The target was the flagellar biosynthesis regulator FlaF from Methylobacterium.

Target sequence: MSYALNAYARTSRSVMTPREAEAAVLTKAAQRLQIVRDDWANQTAELVPALNFNQKLWTILATASTEQDSPLPPEMKQSMVNLATFVFRRSIETMAEPAPEKLTAIININLNLAAGLSGR

Starting minibinder: MEELLKKLEKLPSLKEIAKEIADFVRKQPDKEVADLFEVLKELINEIFGWDEIIKELEEYVKKGDYSGFKKFLIYRLDIEALLNEN

Backbone model:
């Protein structure tokens, strides 16, 4: 093991459970979109990157939820395909005709799912 | 394995480390991934803090589900890469 890898280990973020990791990335994606929505005039360059980040996340989550042996919570698996479909559709619509209010439903979906994973 | 470890030493971020391990794992047969993970397990935990995630993944090996093990190891690495993306 090299000094570089040891340095990464010593500066790595705090330990997370599986559900905490999922909630954290959902929250991160939502927060990026919140910044764009709430500071619209100054965040033009961040809209597409923030939407793309969330689309990558939802692709990962949706793919995992369709696997028979998935460890994801049952409520997450049951609604995941429908939620991902909405998120993808709204993301495309927002890229085509940008407006800050179009981000609110995507943000809320992420935050509600993250809250559910954290046991709220 | 030794080539993977040398490459990881040169990567500039935790995002790239997670991505490189995931890409390496994708290329391996299902059963060999479990053997590789036993070697890498402590390193991955030191880098990413995966104590509980490792327990989740090990349940697949206990069941003999090497396909599930590989799929969800990659899933966890993909999530990790996003957590560390700028």
């Amino acid at each position: 093991m090299s000094y570089a890898l040891n340095a990464y280990a010593r500066t790595s973020r705090s330990v997370m459970t599986p559900r905490e990791a999922e909630a954290a990335v959902l929250t991160k994606a939502a927060q990026r979109l919140q910044i764009v929505r709430d500071d619209w005039a100054n965040q033009t360059a961040e809209l597409v990157p923030a939407l793309n980040f969330n689309q990558k996340l939802w692709t990962i989550l949706a793919t995992a939820s369709t696997e028979q042996d998935s460890p994801l919570p049952p409520e997450m698996k049951q609604s995941m395909v429908n939620l991902a479909t909405f998120v993808f559709r709204r993301s495309i619509e927002t890229m085509a005709e940008p407006a800050p209010e179009k981000l609110t439903a995507i943000i809320n979906i992420n935050l509600n799912l993250a809250a559910g994973l954290s046991g709220r | 394995m030794e080539e993977l470890l040398k490459k990881l030493e040169k990567l500039p971020s935790l995002k790239e480390i997670a991505k490189e391990i995931a890409d390496f794992v994708r290329k391996q047969p299902d059963k060999e991934v479990a053997d590789l993970f036993e070697v890498l397990k402590e390193l991955i935990n030191e880098i990413f803090g995966w104590d509980e995630i490792i327990k989740e993944l090990e349940e697949y090996v206990k069941k003999g589900d090497y396909s599930g093990f590989k799929k969800f190891l990659i899933y966890r690495l993909d999530i990790e890469a996003l957590l560390n993306e700028n």

All structures and binding outcomes described here were predicted by computation, and none was measured in an assay.

The first step made L11A, F48E and E80N in the binder, and predicted affinity was far lower. Binder Leu11 had formed a backbone hydrogen bond to target Tyr8, and binder Glu80 a salt bridge with target Arg13. Neither survived, and the binder shifted, losing contacts with target Ser2 and Leu5. Glu48 only grazed the target, as the phenylalanine had. The starting design remained the incumbent.

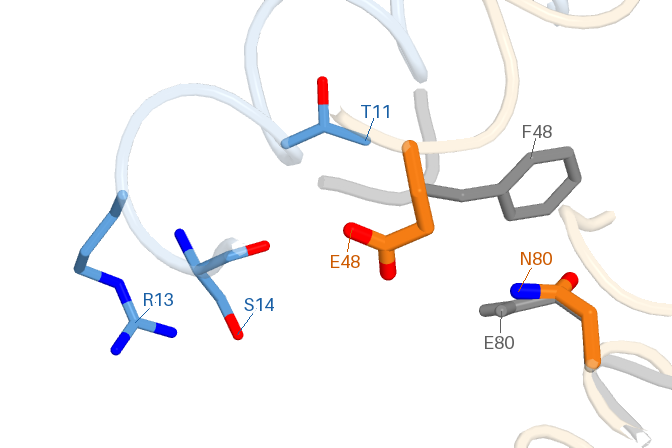
F48E and E80N near target Thr11, Arg13 and Ser14, with old side chains in gray, new ones in orange and target residues in blue. Each close-up shows one of several predicted models, with close polar atoms joined by dashes; the text counts only contacts that most of the models share.

With D51A, D65N and Y75K, the design was expected to be a much weaker binder. It could not be placed reliably on the target, so its new contacts were unknown. Binder Tyr75 had hydrogen-bonded to target Glu22 while resting against target Ile60, Leu61, Ala64 and Leu72. Lysine probably suited that nonpolar patch poorly, though its effect was not isolated.

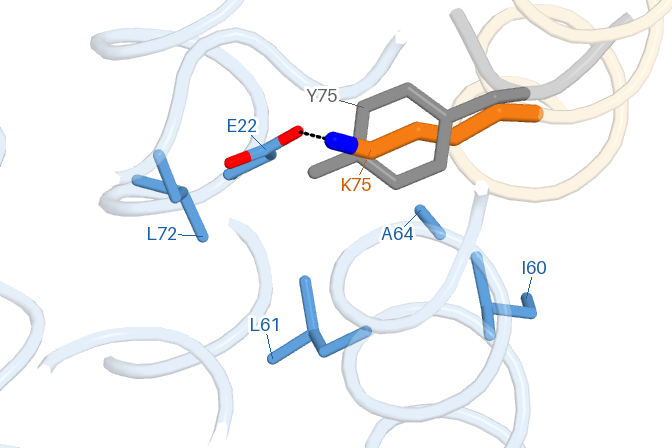
Y75K with target Glu22, Ile60, Leu61, Ala64 and Leu72.

The pair L14G and E46Y was predicted to be deleterious. Glycine gave up the packing of binder Leu14 against target Tyr8 and Ser12, and backbone hydrogen bonds from binder Pro12 and Ser13 to that tyrosine also disappeared. Binder Tyr46 offered little in return, trading the glutamate's faint contacts for faint ones with target Asn6 and Arg10.

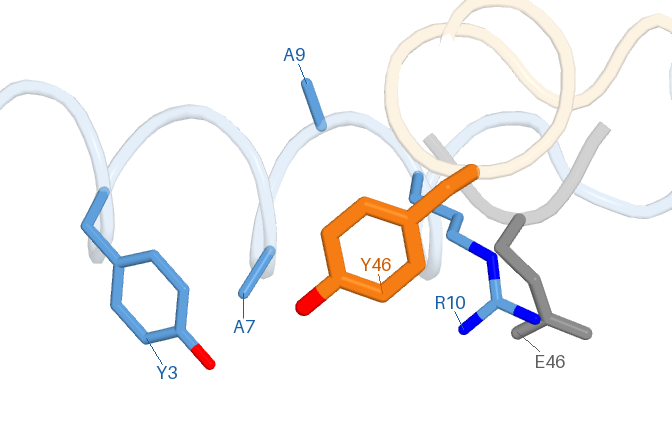
E46Y beside target Tyr3, Ala7, Ala9 and Arg10.

Next came P12E with L14G, and predicted affinity was higher. The contacts did not explain this: neither new residue held the target steadily, and binder positions 12 to 14 again let go of target Tyr8. Those interactions were apparently dispensable, and Gly14 was tolerable at least alongside Glu12. This design became the incumbent, carrying both substitutions forward.

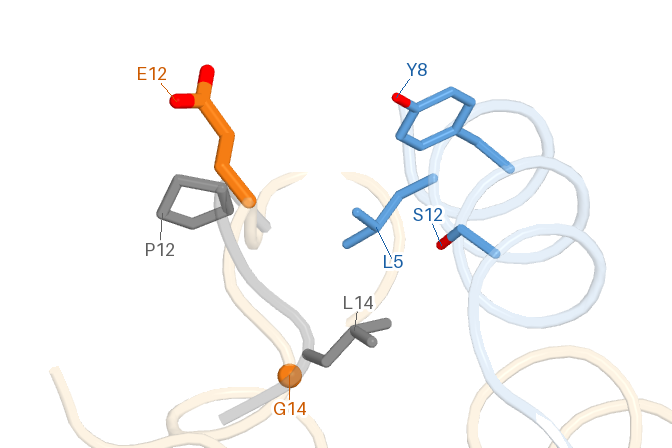
L14G and P12E near target Leu5, Tyr8 and Ser12.

Adding D65N, K71R and L82M gave what was expected to be a stronger binder. Binder Asp65 had sat near the like charge of target Asp69, whereas Asn65 hydrogen-bonded to it. Binder Arg71 kept the lysine's salt bridge with target Glu67 and also reached Asp69. Binder Met82 still lay against target Phe53, Lys56 and Leu57, but lacked the leucine's contacts with Val25 and Ile60, and binder Glu85 lost its salt bridge to target Lys56. A better charge match to the target's acidic loop plausibly outweighed these losses, although no substitution was tested alone. All three passed into the new incumbent.

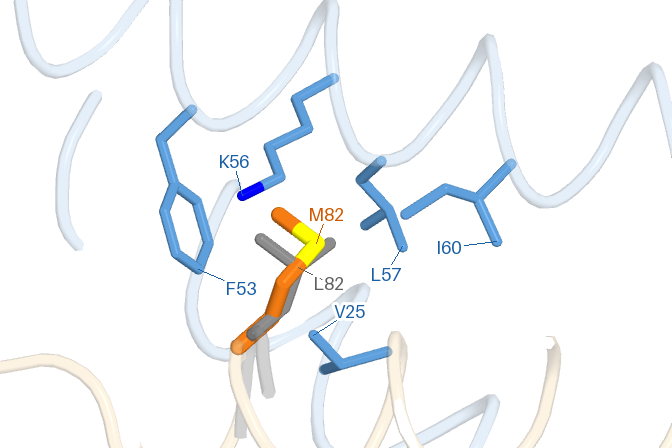
L82M among target Val25, Phe53, Lys56, Leu57 and Ile60.

Against that incumbent, I47V, I53V and D78P were predicted to be strongly deleterious. No dependable binding arrangement emerged. The valines shortened binder side chains that had touched target Tyr8 and Pro18, respectively. Binder Asp78 had made little contact, but proline lacks a backbone NH and may have distorted the binder's fifth helix, which supplied much of the interface.

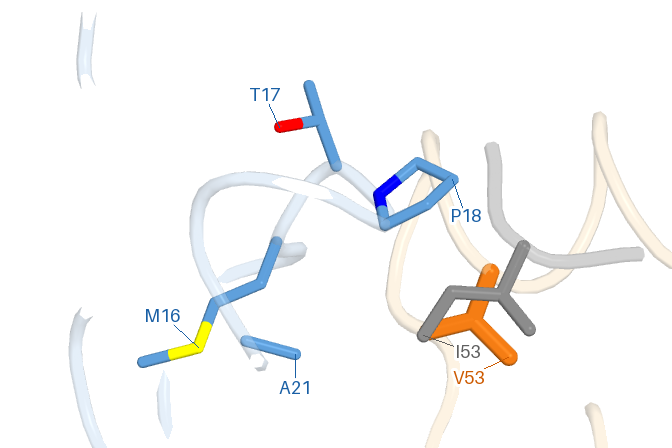
I53V laid onto the earlier design's pose, near target Met16, Thr17, Pro18 and Ala21.

When E46Y was combined with Y75K, predicted affinity was much lower. Binder Tyr46 gained packing against target Met1, Asn6 and Ala9. Binder Lys75 formed a salt bridge with target Glu22 but lost the ring's contacts with target Ile60 and Leu61, and binder Glu56 came away from its partners. The new charge pair seemed a poor replacement for aromatic packing.

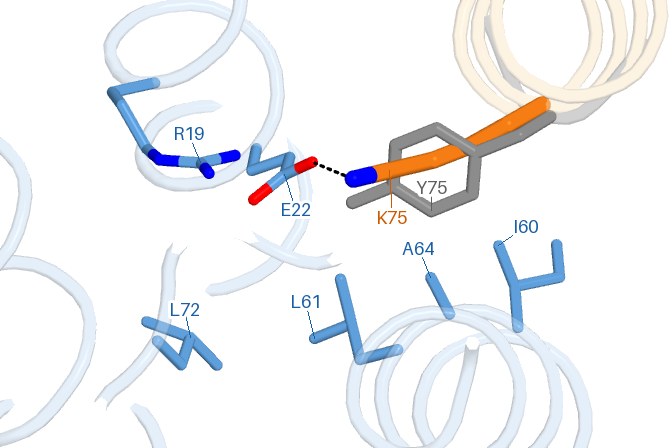
Y75K amid target Arg19, Glu22, Ile60, Leu61 and Ala64.

The design carrying S13T, D23N and E46Y was expected to be a weaker binder. Binder positions 13 and 23 had no lasting contact before or after, and Tyr46 lost only the glutamate's glancing touch on target Ala9. The contacts left the decline unexplained.

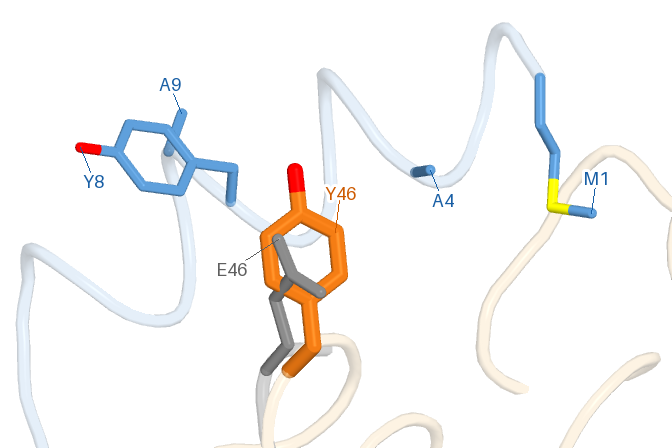
E46Y alongside target Met1, Ala4, Tyr8 and Ala9.

The following step introduced L11V, L83Y and E85R, and predicted affinity fell sharply. The modelled complex was too uncertain to read. In the incumbent, binder Leu83 had fitted against target Ala21, Ala24 and Val25, where tyrosine may have been too bulky. Binder Glu85 had touched target Phe53 and made a backbone hydrogen bond to target Lys28, whose positive charge could have repelled an arginine.

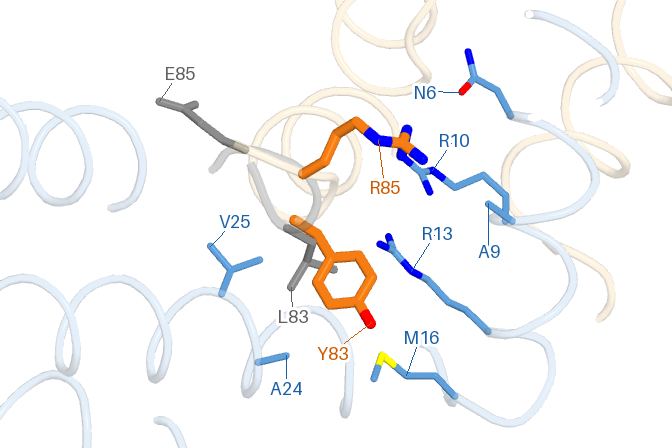
L83Y and E85R, with target residues including Arg13, Met16, Ala24 and Val25.

Together, I44S and R76Q were predicted to be highly deleterious. Binder Arg76 had formed a salt bridge with target Glu22 and a hydrogen bond to the backbone of target Pro18. The shorter, neutral glutamine merely brushed that proline. Binder position 44 had no steady target contact in either form, so any harm from serine probably arose within the binder's fold.

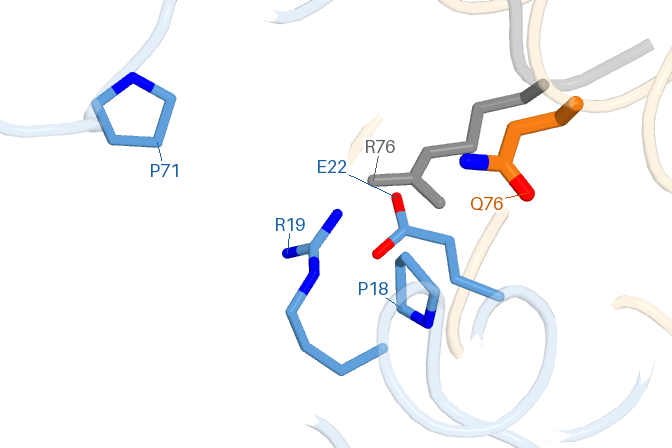
R76Q facing target Pro18, Arg19, Glu22 and Pro71.

E9M, L43H and E56G yielded a design expected to bind far more weakly. Binder Met9 and His43 both found target Tyr3, but Gly56 surrendered the glutamate's salt bridge with target Arg19 and its packing against target Pro18 and Pro71. Glycine may also have loosened the binder's fourth helix, where Tyr60 lost its hydrogen bond to the target backbone.

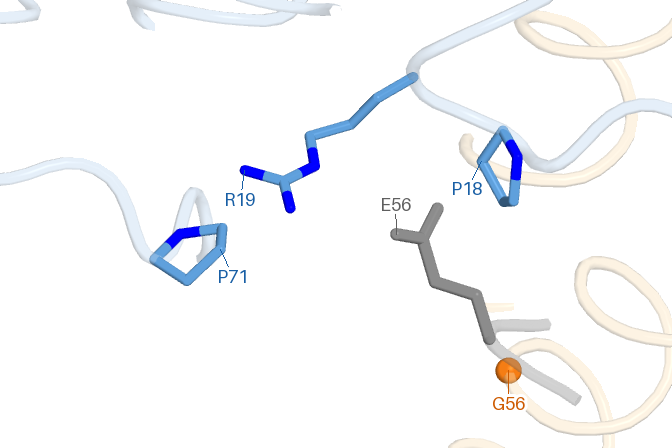
E56G next to target Pro18, Arg19 and Pro71.

For D51L, E52W and N65E, predicted affinity was far below the incumbent's. Binder Leu51 made no stable contact, and Trp52 simply rested on target Thr17 as the glutamate had. Binder Glu65 lost the asparagine's hydrogen bond to target Asp69 and returned a negative charge to this position, a plausible contributor given the acidic loop opposite.

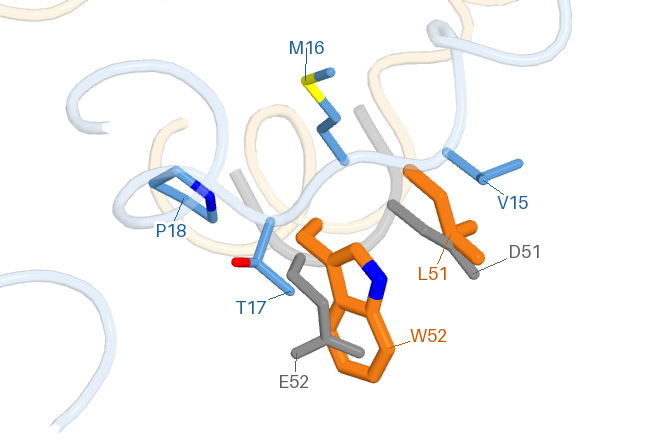
E52W and D51L by target Val15, Met16, Thr17 and Pro18.

The step pairing R76K with D78S was predicted to be severely deleterious. Binder Lys76 preserved the salt bridge with target Glu22 and the hydrogen bond to the backbone of target Pro18, but no longer packed against that proline. Binder Ser78 touched target Ile60 more firmly than aspartate had, while contacts elsewhere with target Thr17, Ala64 and Pro71 were lost. Arginine's shape may have mattered beyond its charge, or serine may have weakened the helix.

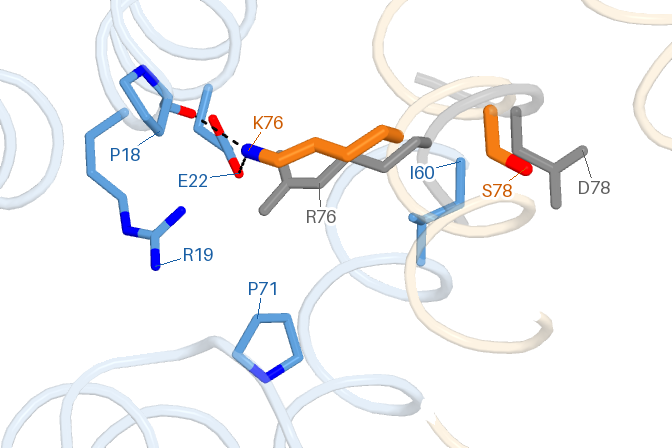
R76K and D78S with target Pro18, Arg19, Glu22, Ile60 and Pro71.

S13T and E46Y, this time without D23N, lowered predicted affinity. Binder Thr13 skimmed target Tyr3, and binder Tyr46 exchanged a light touch on target Ala9 for equally light ones around target Tyr8. These contacts offered no clear cause, but the earlier decline evidently had not required D23N.

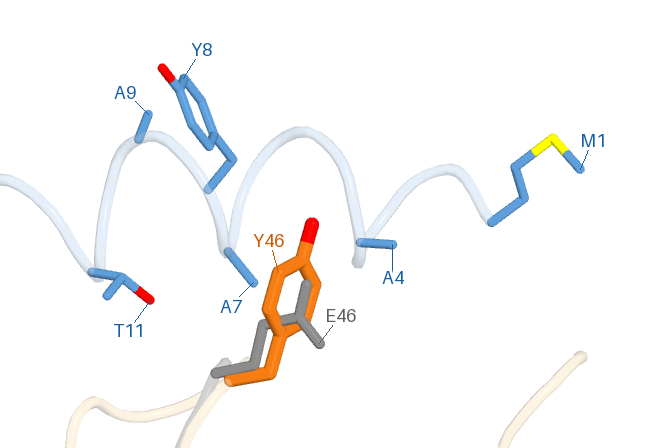
E46Y near target Ala4, Ala7, Tyr8, Ala9 and Thr11.

With Y60N, N65L and R76F, a weaker binder was expected. Binder positions 60 and 65 both lost their hydrogen bonds to target Asp69. Binder Phe76 lay against target Pro18 and Pro71 but could not reproduce the arginine's salt bridge with target Glu22. Packing a ring against the prolines may have partly offset the missing polar interactions.

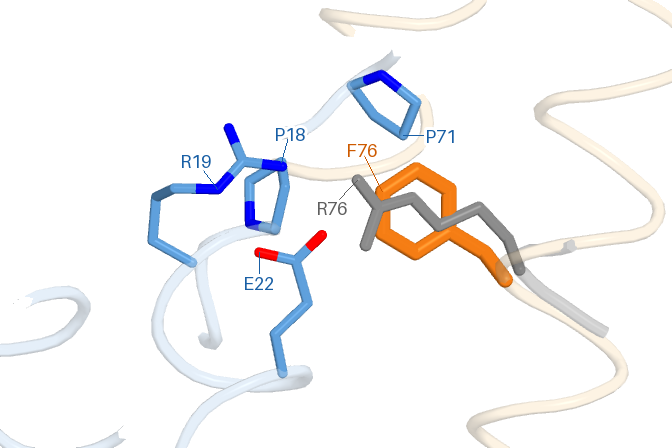
R76F beside target Pro18, Arg19, Glu22 and Pro71.

Combining E46Y and F48E was predicted to be strongly deleterious. Binder Tyr46 settled against target Met1, Leu5 and Ala9, but Glu48 lost the backbone hydrogen bond that Phe48 had made to target Arg13 in the incumbent. Binder Glu56 also disengaged from target Pro18, Arg19 and Pro71. Extra contact with the target's N-terminal end apparently could not compensate.

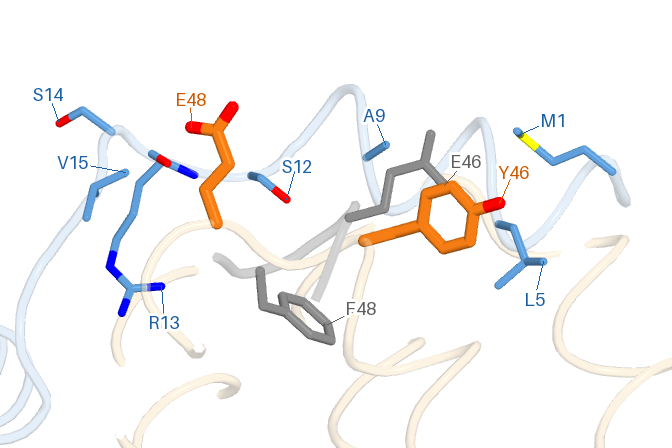
E46Y and F48E with target Met1, Leu5, Ala9, Ser12 and Arg13.

After E9Y, F48I and Y75N, predicted affinity was much lower. Binder Tyr9 reached target Ala4, while binder Ile48 lost the backbone hydrogen bond to target Arg13. Binder Asn75 retained only target Ile60, probably being too small to span the surface from Glu22 to Ala64 as tyrosine had. New polar contacts with target Arg10 and Arg13 did not rescue the design.

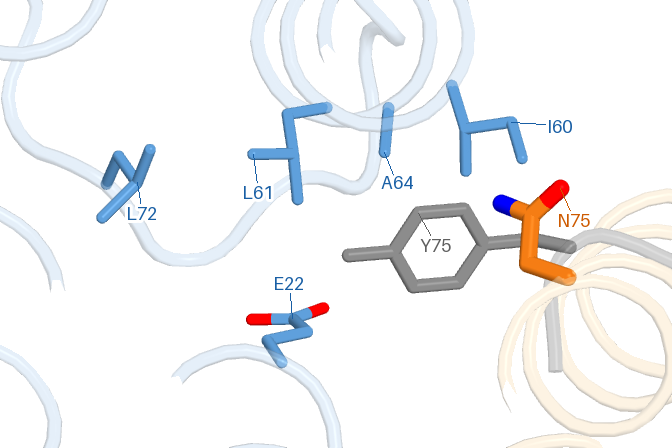
Y75N among target Glu22, Ile60, Leu61, Ala64 and Leu72.

The variant with E9S, E12L and G49K was expected to be a far weaker binder. Binder positions 9 and 12 stayed out of steady contact. Binder Gly49 had lain in a loop just within reach of target Arg13, Val15 and Met16, and lysine made no lasting contact there. The binder moved, and its Glu52 and Glu56 lost contacts with target Thr17, Pro18 and Arg19. The loop may have needed glycine's small size or backbone freedom.

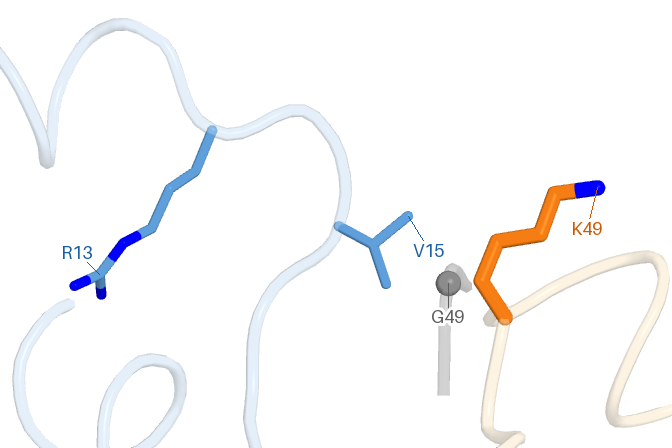
G49K near target Arg13 and Val15.

Y60R, Y75N and I79M were together predicted to be very deleterious. Binder Arg60 replaced the tyrosine's hydrogen bond to the backbone of target Asp69 with a salt bridge, but binder Arg71 lost its own bridge to that residue. Binder Met79 exchanged target Val25 for Glu22, and binder Asn75 again held only target Ile60. Loss of the ring at position 75 was a likely contributor, and the incumbent stood.

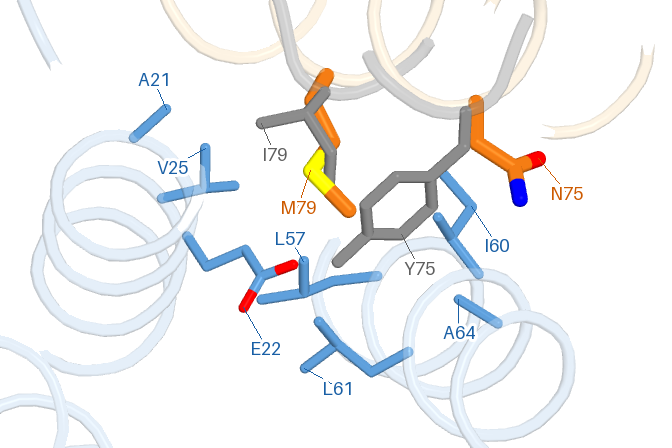
I79M and Y75N with target Glu22, Val25, Ile60, Leu61 and Ala64.

The best design overall carried P12E, L14G, D65N, K71R and L82M. Its predicted affinity was higher than that of the start, and its interface was modelled with confidence.

Final sequence: MEELLKKLEKLESGKEIAKEIADFVRKQPDKEVADLFEVLKELINEIFGWDEIIKELEEYVKKGNYSGFKRFLIYRLDIEAMLNEN

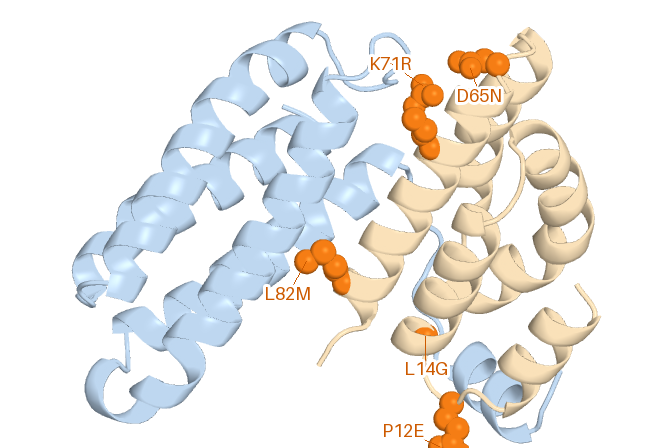
The whole final complex, with the target in pale blue, the binder in pale orange and side chains that differ from the start as orange spheres.

The predictions favored a binder whose fifth helix covered the target's nonpolar helical surface: aromatic Phe72 and Tyr75 around target Ala64, and aliphatic Ile79, Met82 and Leu83 across target Ala21, Val25, Phe53, Leu57 and Ile60. Around this core they favored matched polar groups, with binder Tyr75 and Arg76 meeting target Glu22, and acidic binder Glu56 and Glu80 meeting target Arg19 and Arg13, respectively. The target's acidic loop at Glu67 and Asp69 was best served by neutral hydrogen-bonding residues at binder positions 60 and 65 and arginine at 71.

The predictions disfavored designs that removed the ring at binder position 75, replaced its Arg76, Glu56, Phe48 or Gly49, returned an acid to 65, put proline in the fifth helix, or combined bulk at 83 with positive charge at 85. Because substitutions always came in groups, these individual preferences remained inferences. Every design with E46Y had lower predicted affinity, and added contact with the target's N-terminal end never made up for disturbing the central interface.